# Tuning a nanobody against ClpS

The target is ClpS from Synechocystis, an adaptor protein that delivers substrates to the ATP-dependent Clp protease. The site is a helical surface where methionines and valines lie among acidic and polar side chains. The binder is a 119-residue nanobody.

Target sequence: MATEVLNKPSNSTIRKHAPRYRVLLHNDDFNSMEHVVQTLIQTVAGMTQPQAVDIMMEAHVNGMSLVITCELEHAEFYCETLRSHGLSSTIEPDE

Starting nanobody: QVKLQESGGGLVQPGESLTLSCAVSVRIEDLAYLGWYRQAPGKQREMVASITESGKELYLDSVKGRFTVSRDNTKNTVKLQMNSLKPEDTAIYYCNALQIEDYTSNEYWGQGTQVTVSS

Co-folded model of the target and the binder:
């Protein structure tokens, strides 16, 4: 006798609920600014020089900077690739 | 080559203001960033404020709200407005720039200007 209507308001935006991770760049005193910028551009798809400069400078000033937020497999790839070029990088959950 | 020339340093009392200016010998819109470092006696040089080619402004935590970096592309200058000065702001202030060209980069420094804050 109960009528159950599934006309829920527009919460039809059920998302792909994949866990996201932040890829971080940490400051270091050993790499030239040019090397950091070029490595970011070469590693991260779509990275532009103005973006890479901003990321590099934020890490320099604040000790670390967010490079990109993505799914775990991509975050691990980016982090490993940045580290393979001598940069200091980590990942952490995007809670 | 990029040449940087600072001006505007001096002796002031706590709470007063100074404006540092840096004249740049190339178009400043062609530089990856411009900024200001300082070095107090016996301390390491530290970044104070910078502005990137995207217009992002970055500040040392201890100067946020007191210092403002700006650039004037027409006059080819970068400025540091320093308000509410404190004795711990006493240092030599250096203008600094990064130029990135294909496959190379160069970092440039001015000669420095002394800022002294005393009571």
């Amino acid at each position: 006798m109960a009528t159950e209507v599934l006309n829920k308001p527009s919460n039809s935006t059920i998302r792909k609920h994949a866990p996201r991770y932040r890829v971080l760049l940490h400051n270091d005193d050993f790499n030239s600014m040019e090397h950091v910028v070029q490595t970011l551009i070469q590693t991260v798809a779509g990275m532009t020089q103005p973006q890479a400069v901003d990321i590099m400078m934020e890490a320099h000033v604040n000790g670390m900077s967010l490079v990109i937020t993505c799914e775990l497999e991509h975050a691990e790839f980016y982090c490993e690739t940045l580290r393979s070029h001598g940069l200091s990088s980590t990942i952490e959950p995007d809670e | 080559q990029v040449k940087l020339q600072e001006s505007g340093g001096g002796l002031v009392q706590p709470g007063e203001s100074l404006t540092l200016s840096c004249a740049v010998s190339v178009r400043i819109e062609d530089l990856a960033y411009l900024g200001w470092y300082r070095q107090a006696p016996g301390k390491q040089r530290e970044m104070v404020a910078s502005i990137t080619e995207s217009g992002k402004e970055l500040y040392l935590d201890s100067v946020k709200g007191r210092f403002t970096v700006s650039r004037d592309n027409t006059k080819n200058t970068v400025k540091l407005q320093m308000n509410s000065l404190k004795p711990e702001d006493t240092a030599i202030y250096y203008c600094n720039a990064l130029q990135i060209e294909d496959y190379t980069s160069n970092e440039y420094w001015g000669q420095g200007t002394q800022v002294t804050v005393s009571s």

Residues are numbered sequentially along each chain, without an antibody numbering scheme. At the start, the binder's CDR1 loop meets target M33, V53 and M57, CDR2 runs along the stretch from Q49 to V61, and CDR3 reaches M33, E34, V37 and Q49.

Every structure and outcome here is computed, and none has been measured in an experiment. Each variant is built on the best design so far and compared with it.

## S105P

Q: Does S105P cost us any predicted binding to ClpS?

A: Yes, a great deal, so it is dropped. Binder S105, in CDR3, rests against target E34, and with proline the nanobody has no reliable placement. Proline restricts the backbone and removes both its NH and the serine hydroxyl, any of which could matter.

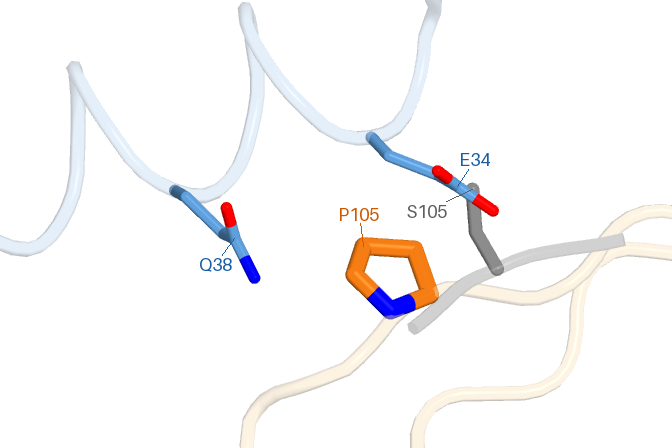
S105P near target E34 and Q38, with the old side chain gray, the new one orange and target residues blue. Each close-up shows one of several predicted models, with close polar atoms joined by dashes; the text follows the consensus of the predictions, so the two can differ.

## S54A/Y59N

Q: Is S54A/Y59N predicted to be a poorer binder than the best design so far?

A: Yes, far poorer in the prediction. In the binder's CDR2, S54 hydrogen-bonds to target D54, while Y59 only grazes target V61. The variant yields no dependable complex and is discarded. Alanine's missing hydroxyl is a plausible cause, but Y59N may contribute.

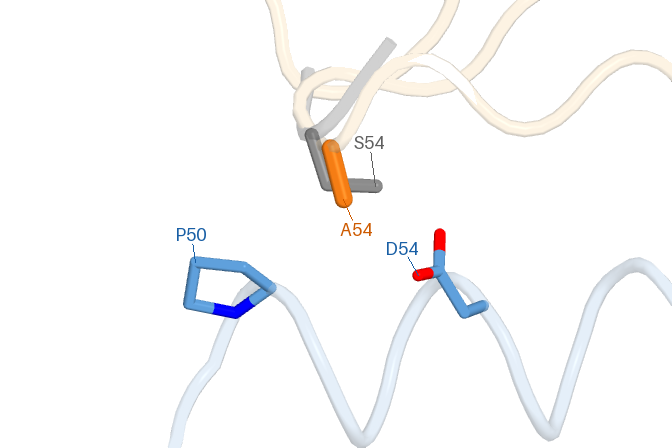
S54A beside target P50 and D54.

## A32G/Y33G

Q: Could you tell me whether A32G/Y33G improves predicted affinity?

A: No, predicted affinity drops sharply. These CDR1 residues cover hydrophobic surface, binder A32 against target V53 and binder Y33 against target M33 and M57. With glycines, the docking becomes uncertain, perhaps because they strip away that cover and loosen the loop. Neither is kept.

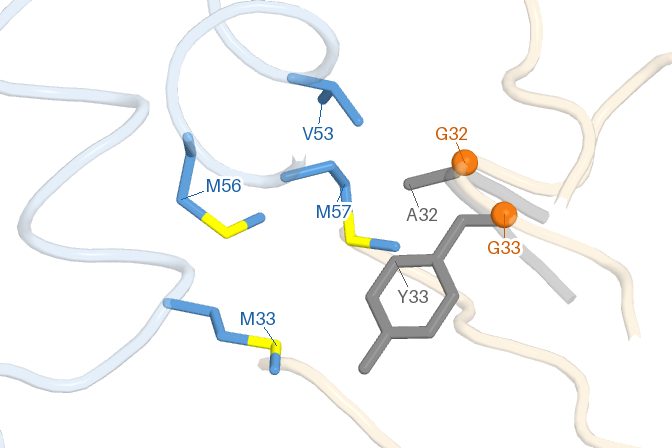
A32G/Y33G with target M33, V53, M56 and M57.

## K56L/I100T

Q: Does K56L/I100T represent an improvement in modelled binding?

A: No, it is a large predicted regression and is rejected. In CDR2, leucine keeps the lysine's contact with target D54 but cannot form its salt bridge to E58. In CDR3, the smaller, more polar threonine retains target Q49 but loses V37. Binder E53 also lets go of target Q49 and P50, so the blame is hard to assign.

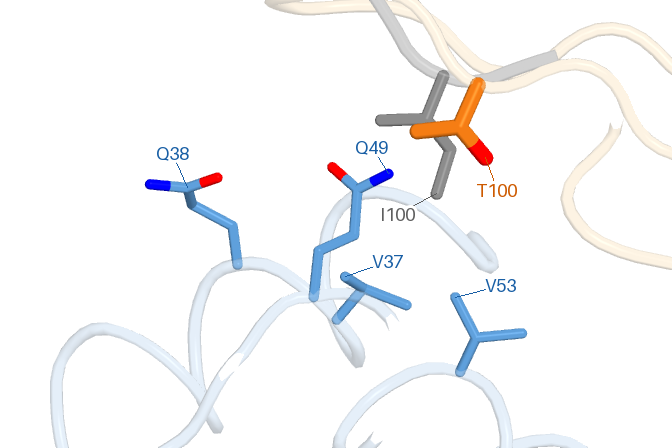
I100T among target V37, Q38, Q49 and V53.

## T52W

Q: Does T52W leave predicted binding unchanged?

A: No, predicted binding falls a long way, and threonine stays. Binder T52, in CDR2, lies against target V53 and M57 while hydrogen-bonding to D54. Tryptophan gives no convincing bound arrangement, probably because it is too bulky for a spot that suits a small, partly polar side chain.

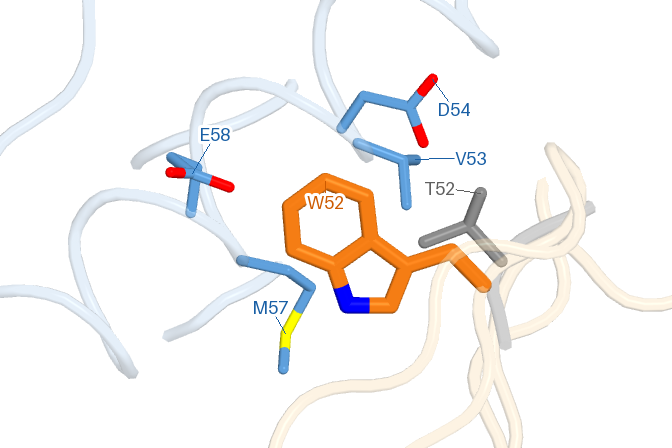
T52W with target V53, D54, M57 and E58.

## I100L/T104S

Q: Is I100L/T104S a stronger predicted binder than the best design so far?

A: Yes, it is predicted to be stronger, and both CDR3 mutations are carried forward. Binder L100 keeps the isoleucine's contacts with target V37 and Q49 and adds E34. Binder S104 brushes target E34, where threonine had no consistent partner. The loop may sit more snugly, though neither mutation can be credited alone.

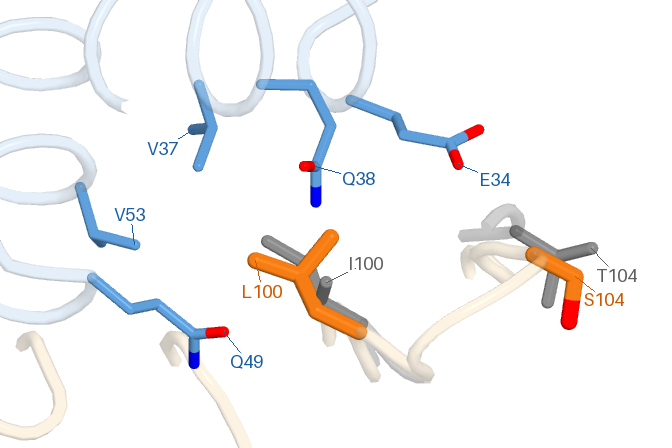
I100L/T104S near target E34, V37, Q38, Q49 and V53.

## Y33F

Q: Does Y33F cost us anything in computed binding?

A: No, computed binding holds about level. Phenylalanine in CDR1 meets target M33 and M57 just as tyrosine does. Aromatic rings pair well with methionine, and the hydroxyl appears dispensable. With no clear gain, the design keeps Y33.

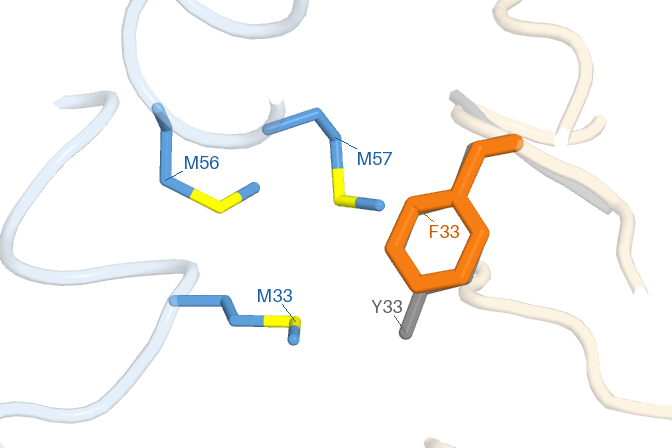
Y33F beside target M33, M56 and M57.

## S54K/Y103W

Q: Is S54K/Y103W expected to bind more poorly than the best design so far?

A: Yes, it is expected to bind far more poorly and is set aside. Binder S54 loses the hydroxyl that bonds to target D54, while Y103 in CDR3, only lightly touching target E34, grows larger. No trustworthy complex emerges. Lysine might seem a natural partner for aspartate, but its length, or the tryptophan's bulk, may not fit.

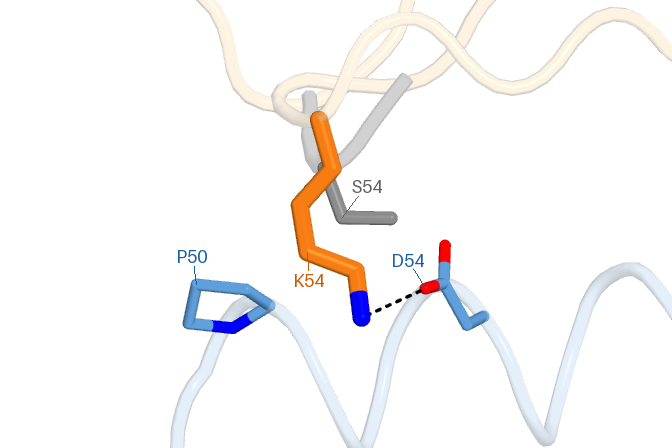
S54K near target P50 and D54.

## S54A/S104E

Q: Could you tell me whether S54A/S104E raises modelled affinity?

A: No, modelled affinity plunges, and both serines stay. The nanobody's position on the target becomes unclear. Alanine again removes the hydrogen bond to target D54, while glutamate at binder position 104 would put a negative charge beside target E34. Either could be responsible.

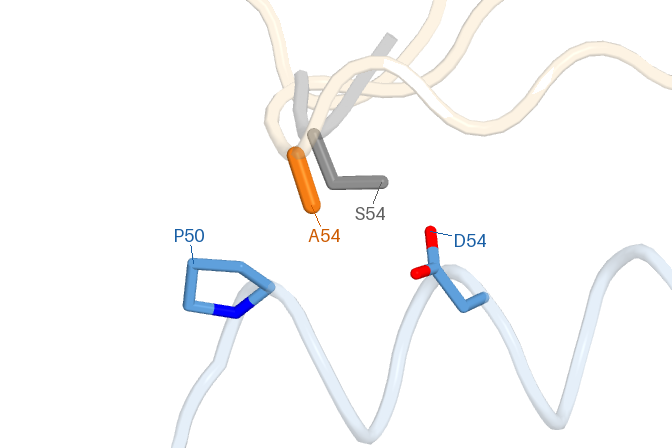
S54A with target P50 and D54.

## L100N/S104Y

Q: Does L100N/S104Y improve predicted binding?

A: No, the prediction is much worse, with no settled way of docking, so the pair is dropped. Binder L100 lies against target E34, V37 and Q49, and polar asparagine is probably a poor match for the valine. Tyrosine also adds considerable bulk where binder S104 just reaches target E34.

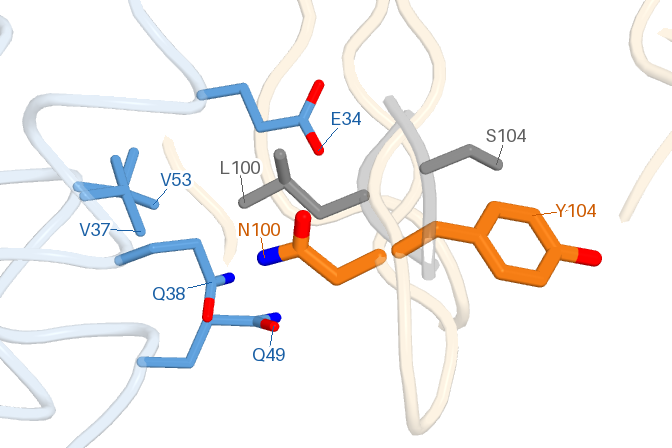
L100N/S104Y among target E34, V37, Q38, Q49 and V53.

## T52Y/S54K

Q: Is computed binding unchanged by T52Y/S54K?

A: No, computed binding goes down steeply, and neither mutation survives. Both CDR2 hydroxyls that bond to target D54 give way to much longer side chains, and no credible complex results. Crowding around target V53, D54 and M57 would fit the earlier T52W result.

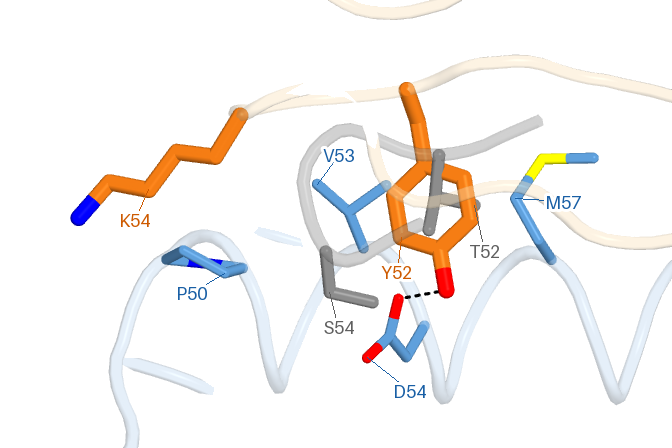
T52Y/S54K facing target P50, V53, D54 and M57.

## L58I

Q: Is L58I predicted to bind more strongly than the best design so far?

A: Yes, it is a stronger predicted binder and becomes the best design so far. This CDR2 residue contacts target M57, E58 and V61 both before and after. The gains lie elsewhere: binder framework residue M47 now meets target M57, and backbone hydrogen bonds link binder Y59 to target N62 and binder S104 to target E34. Isoleucine's branching near the backbone may seat the nanobody better.

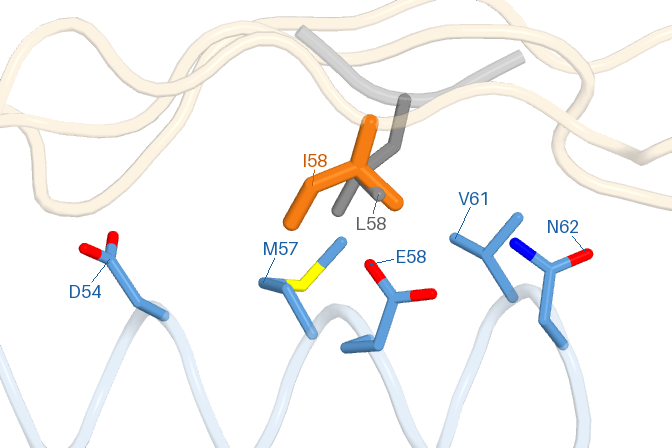
L58I with target D54, M57, E58, V61 and N62.

## T52G/D102E

Q: Does T52G/D102E cost us predicted binding?

A: Yes, the predicted loss is large, and the variant is rejected. Glycine gives up binder T52's packing against target V53 and M57, and its hydrogen bond to D54 fades to a faint touch. Binder position 102, in CDR3, merely shifts a marginal contact from target E34 to Q38. Binder S105 gains a hydrogen bond to target E34, but S104 loses its own, and binder E53 loses its bond to target Q49. The missing threonine is the likelier cause.

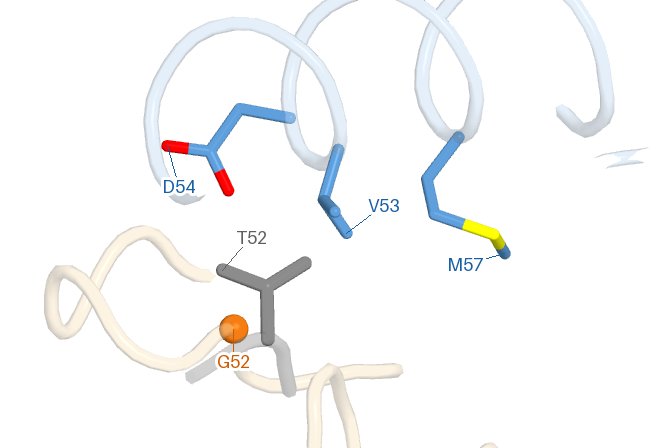
T52G beside target V53, D54 and M57.

## L98R/L100I

Q: Is L98R/L100I a poorer binder in the prediction than the best design so far?

A: No, it is predicted to bind better, and both CDR3 mutations are kept. Arginine, with its long hydrocarbon stem, preserves the leucine's contact with target M33. Binder position 100, isoleucine once more, keeps target E34, gives up V37 and gains a backbone hydrogen bond to Q49.

Binder Y103 now lies against target Q38 and hydrogen-bonds to Q42, while a bond from binder S105 to target E34 replaces the one from S104. The loop seems to resettle, and the credit cannot be divided.

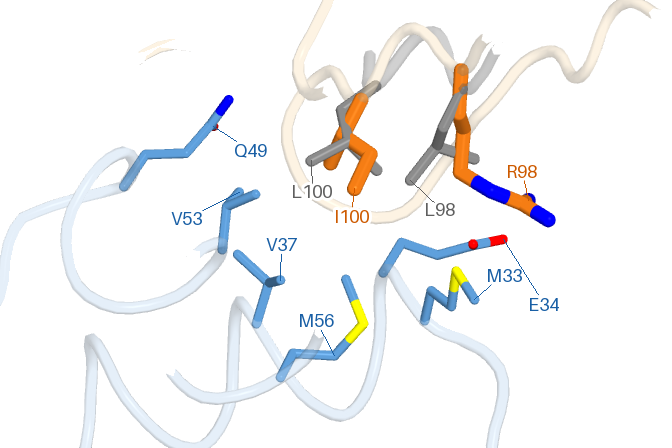
L98R/L100I among target M33, E34, V37, Q49, V53 and M56.

## T52H/S54D

Q: Could you tell me whether T52H/S54D improves computed affinity?

A: No, computed affinity drops heavily, and the pair is discarded. Binder T52 and S54 both hydrogen-bond to target D54, and their replacements leave the binding mode unresolved. Histidine may crowd target V53 and M57, while the new aspartate would be expected to repel target D54.

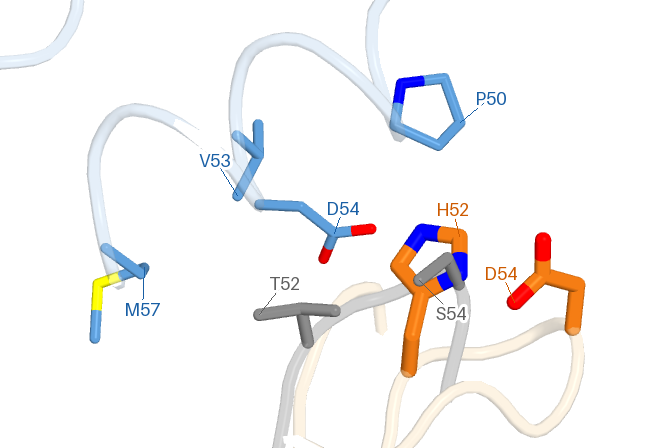
T52H/S54D near target P50, V53, D54 and M57.

## S50K

Q: Does S50K represent an improvement in predicted binding?

A: No, it is a severe predicted regression, so serine remains. Binder S50, in CDR2, makes only slight contact with target M57, yet lysine leaves no reliable complex. A light contact need not mean spare room: a long, charged side chain may be hard to bury beside that methionine.

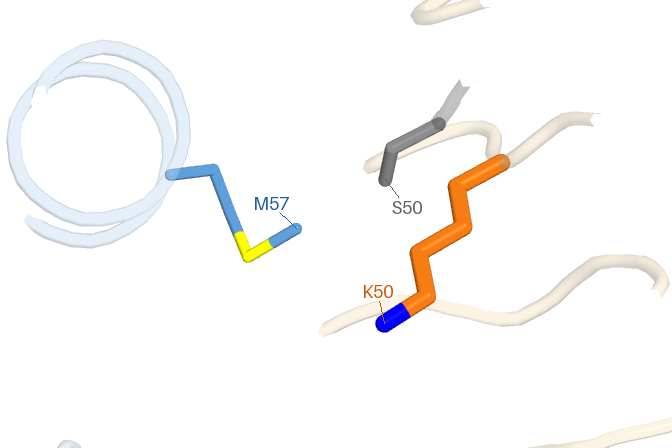
S50K next to target M57.

## A32V/Y103N

Q: Does A32V/Y103N leave modelled binding unchanged?

A: No, modelled binding falls sharply, and neither is adopted. Valine in CDR1 touches target V53 as alanine does. Asparagine, however, loses binder Y103's contacts with target Q38 and Q42, probably for lack of reach. Backbone hydrogen bonds from binder I100 to target Q49 and binder D102 to target Q38 vanish too. This points toward Y103N without clearing A32V.

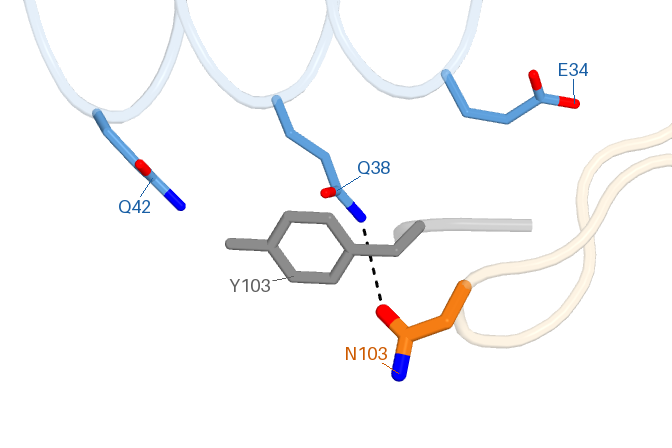
Y103N with target E34, Q38 and Q42.

## R98K

Q: Is R98K a stronger predicted binder than the best design so far?

A: No, it is predicted to be weaker, so arginine stays. Lysine at this CDR3 position keeps the contact with target M33 and even adds a salt bridge to E34. The contacts do not explain the decline.

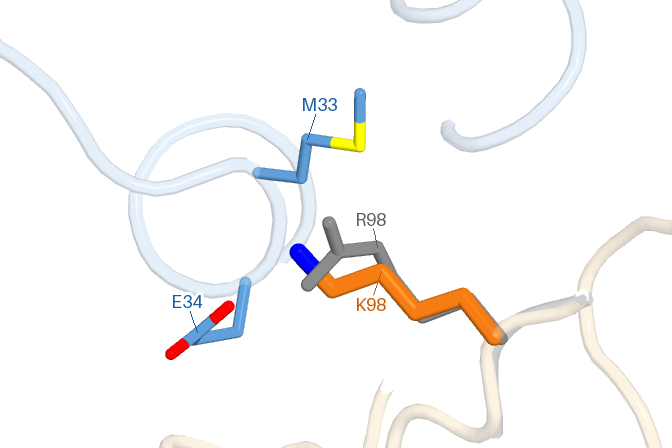
R98K beside target M33 and E34.

## E53V/Y103H

Q: Does E53V/Y103H cost us anything in predicted binding?

A: Yes, much predicted binding is lost, and the variant is dropped. Valine in CDR2 keeps the glutamate's contact with target P50 but cannot hydrogen-bond to Q49. Histidine in CDR3 holds neither of the tyrosine's partners, target Q38 and Q42, and binder D102 loses its backbone bond to Q38. Both mutations may contribute.

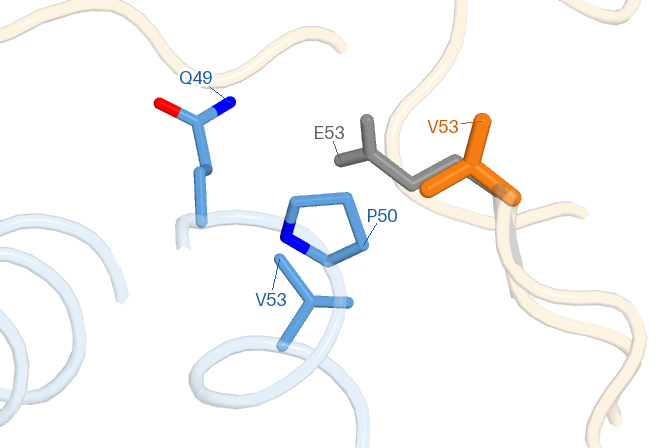
E53V near target Q49, P50 and V53.

## The final design

The best design overall carries L58I/L98R/T104S, with position 100 back at its original isoleucine. It is predicted to bind far better than the starting nanobody, and its interface is modelled with confidence.

Final nanobody: QVKLQESGGGLVQPGESLTLSCAVSVRIEDLAYLGWYRQAPGKQREMVASITESGKEIYLDSVKGRFTVSRDNTKNTVKLQMNSLKPEDTAIYYCNARQIEDYSSNEYWGQGTQVTVSS

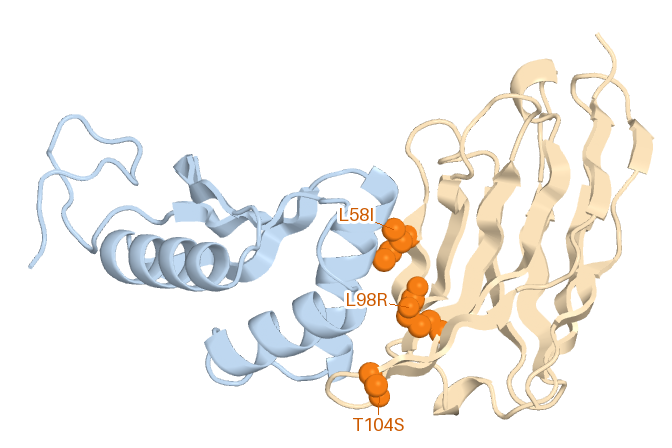
The final complex, with ClpS pale blue, the nanobody pale orange and side chains that differ from the start as orange spheres.

## What ClpS wants from a binder

The predictions favor hydrophobic cover for the target's methionines and valines. That means an aromatic ring at binder position 33, either tyrosine or phenylalanine, against target M33 and M57, and isoleucine at binder position 58 against target M57 and V61. In the framework, binder M47 adds packing and binder Y37 hydrogen-bonds to target H60.

Around target D54, they favor small hydroxyl side chains, binder T52 and S54, with binder E53 reaching target Q49. The case for S54 and E53 is less direct, since they change only alongside other mutations.

In CDR3, the favored combination is arginine at 98 against target M33, a branched hydrophobic residue at 100, tyrosine at 103 for target Q38 and Q42, and serines at 104 and 105 near target E34.

The predictions argue against lysine at binder position 50, tryptophan at 52 and proline at 105. Paired mutations also suggest avoiding glycines at 32, 33 and 52, polar residues at 100, and acids facing target D54 or E34. Even an added salt bridge, as with R98K, is no guarantee of better predicted binding.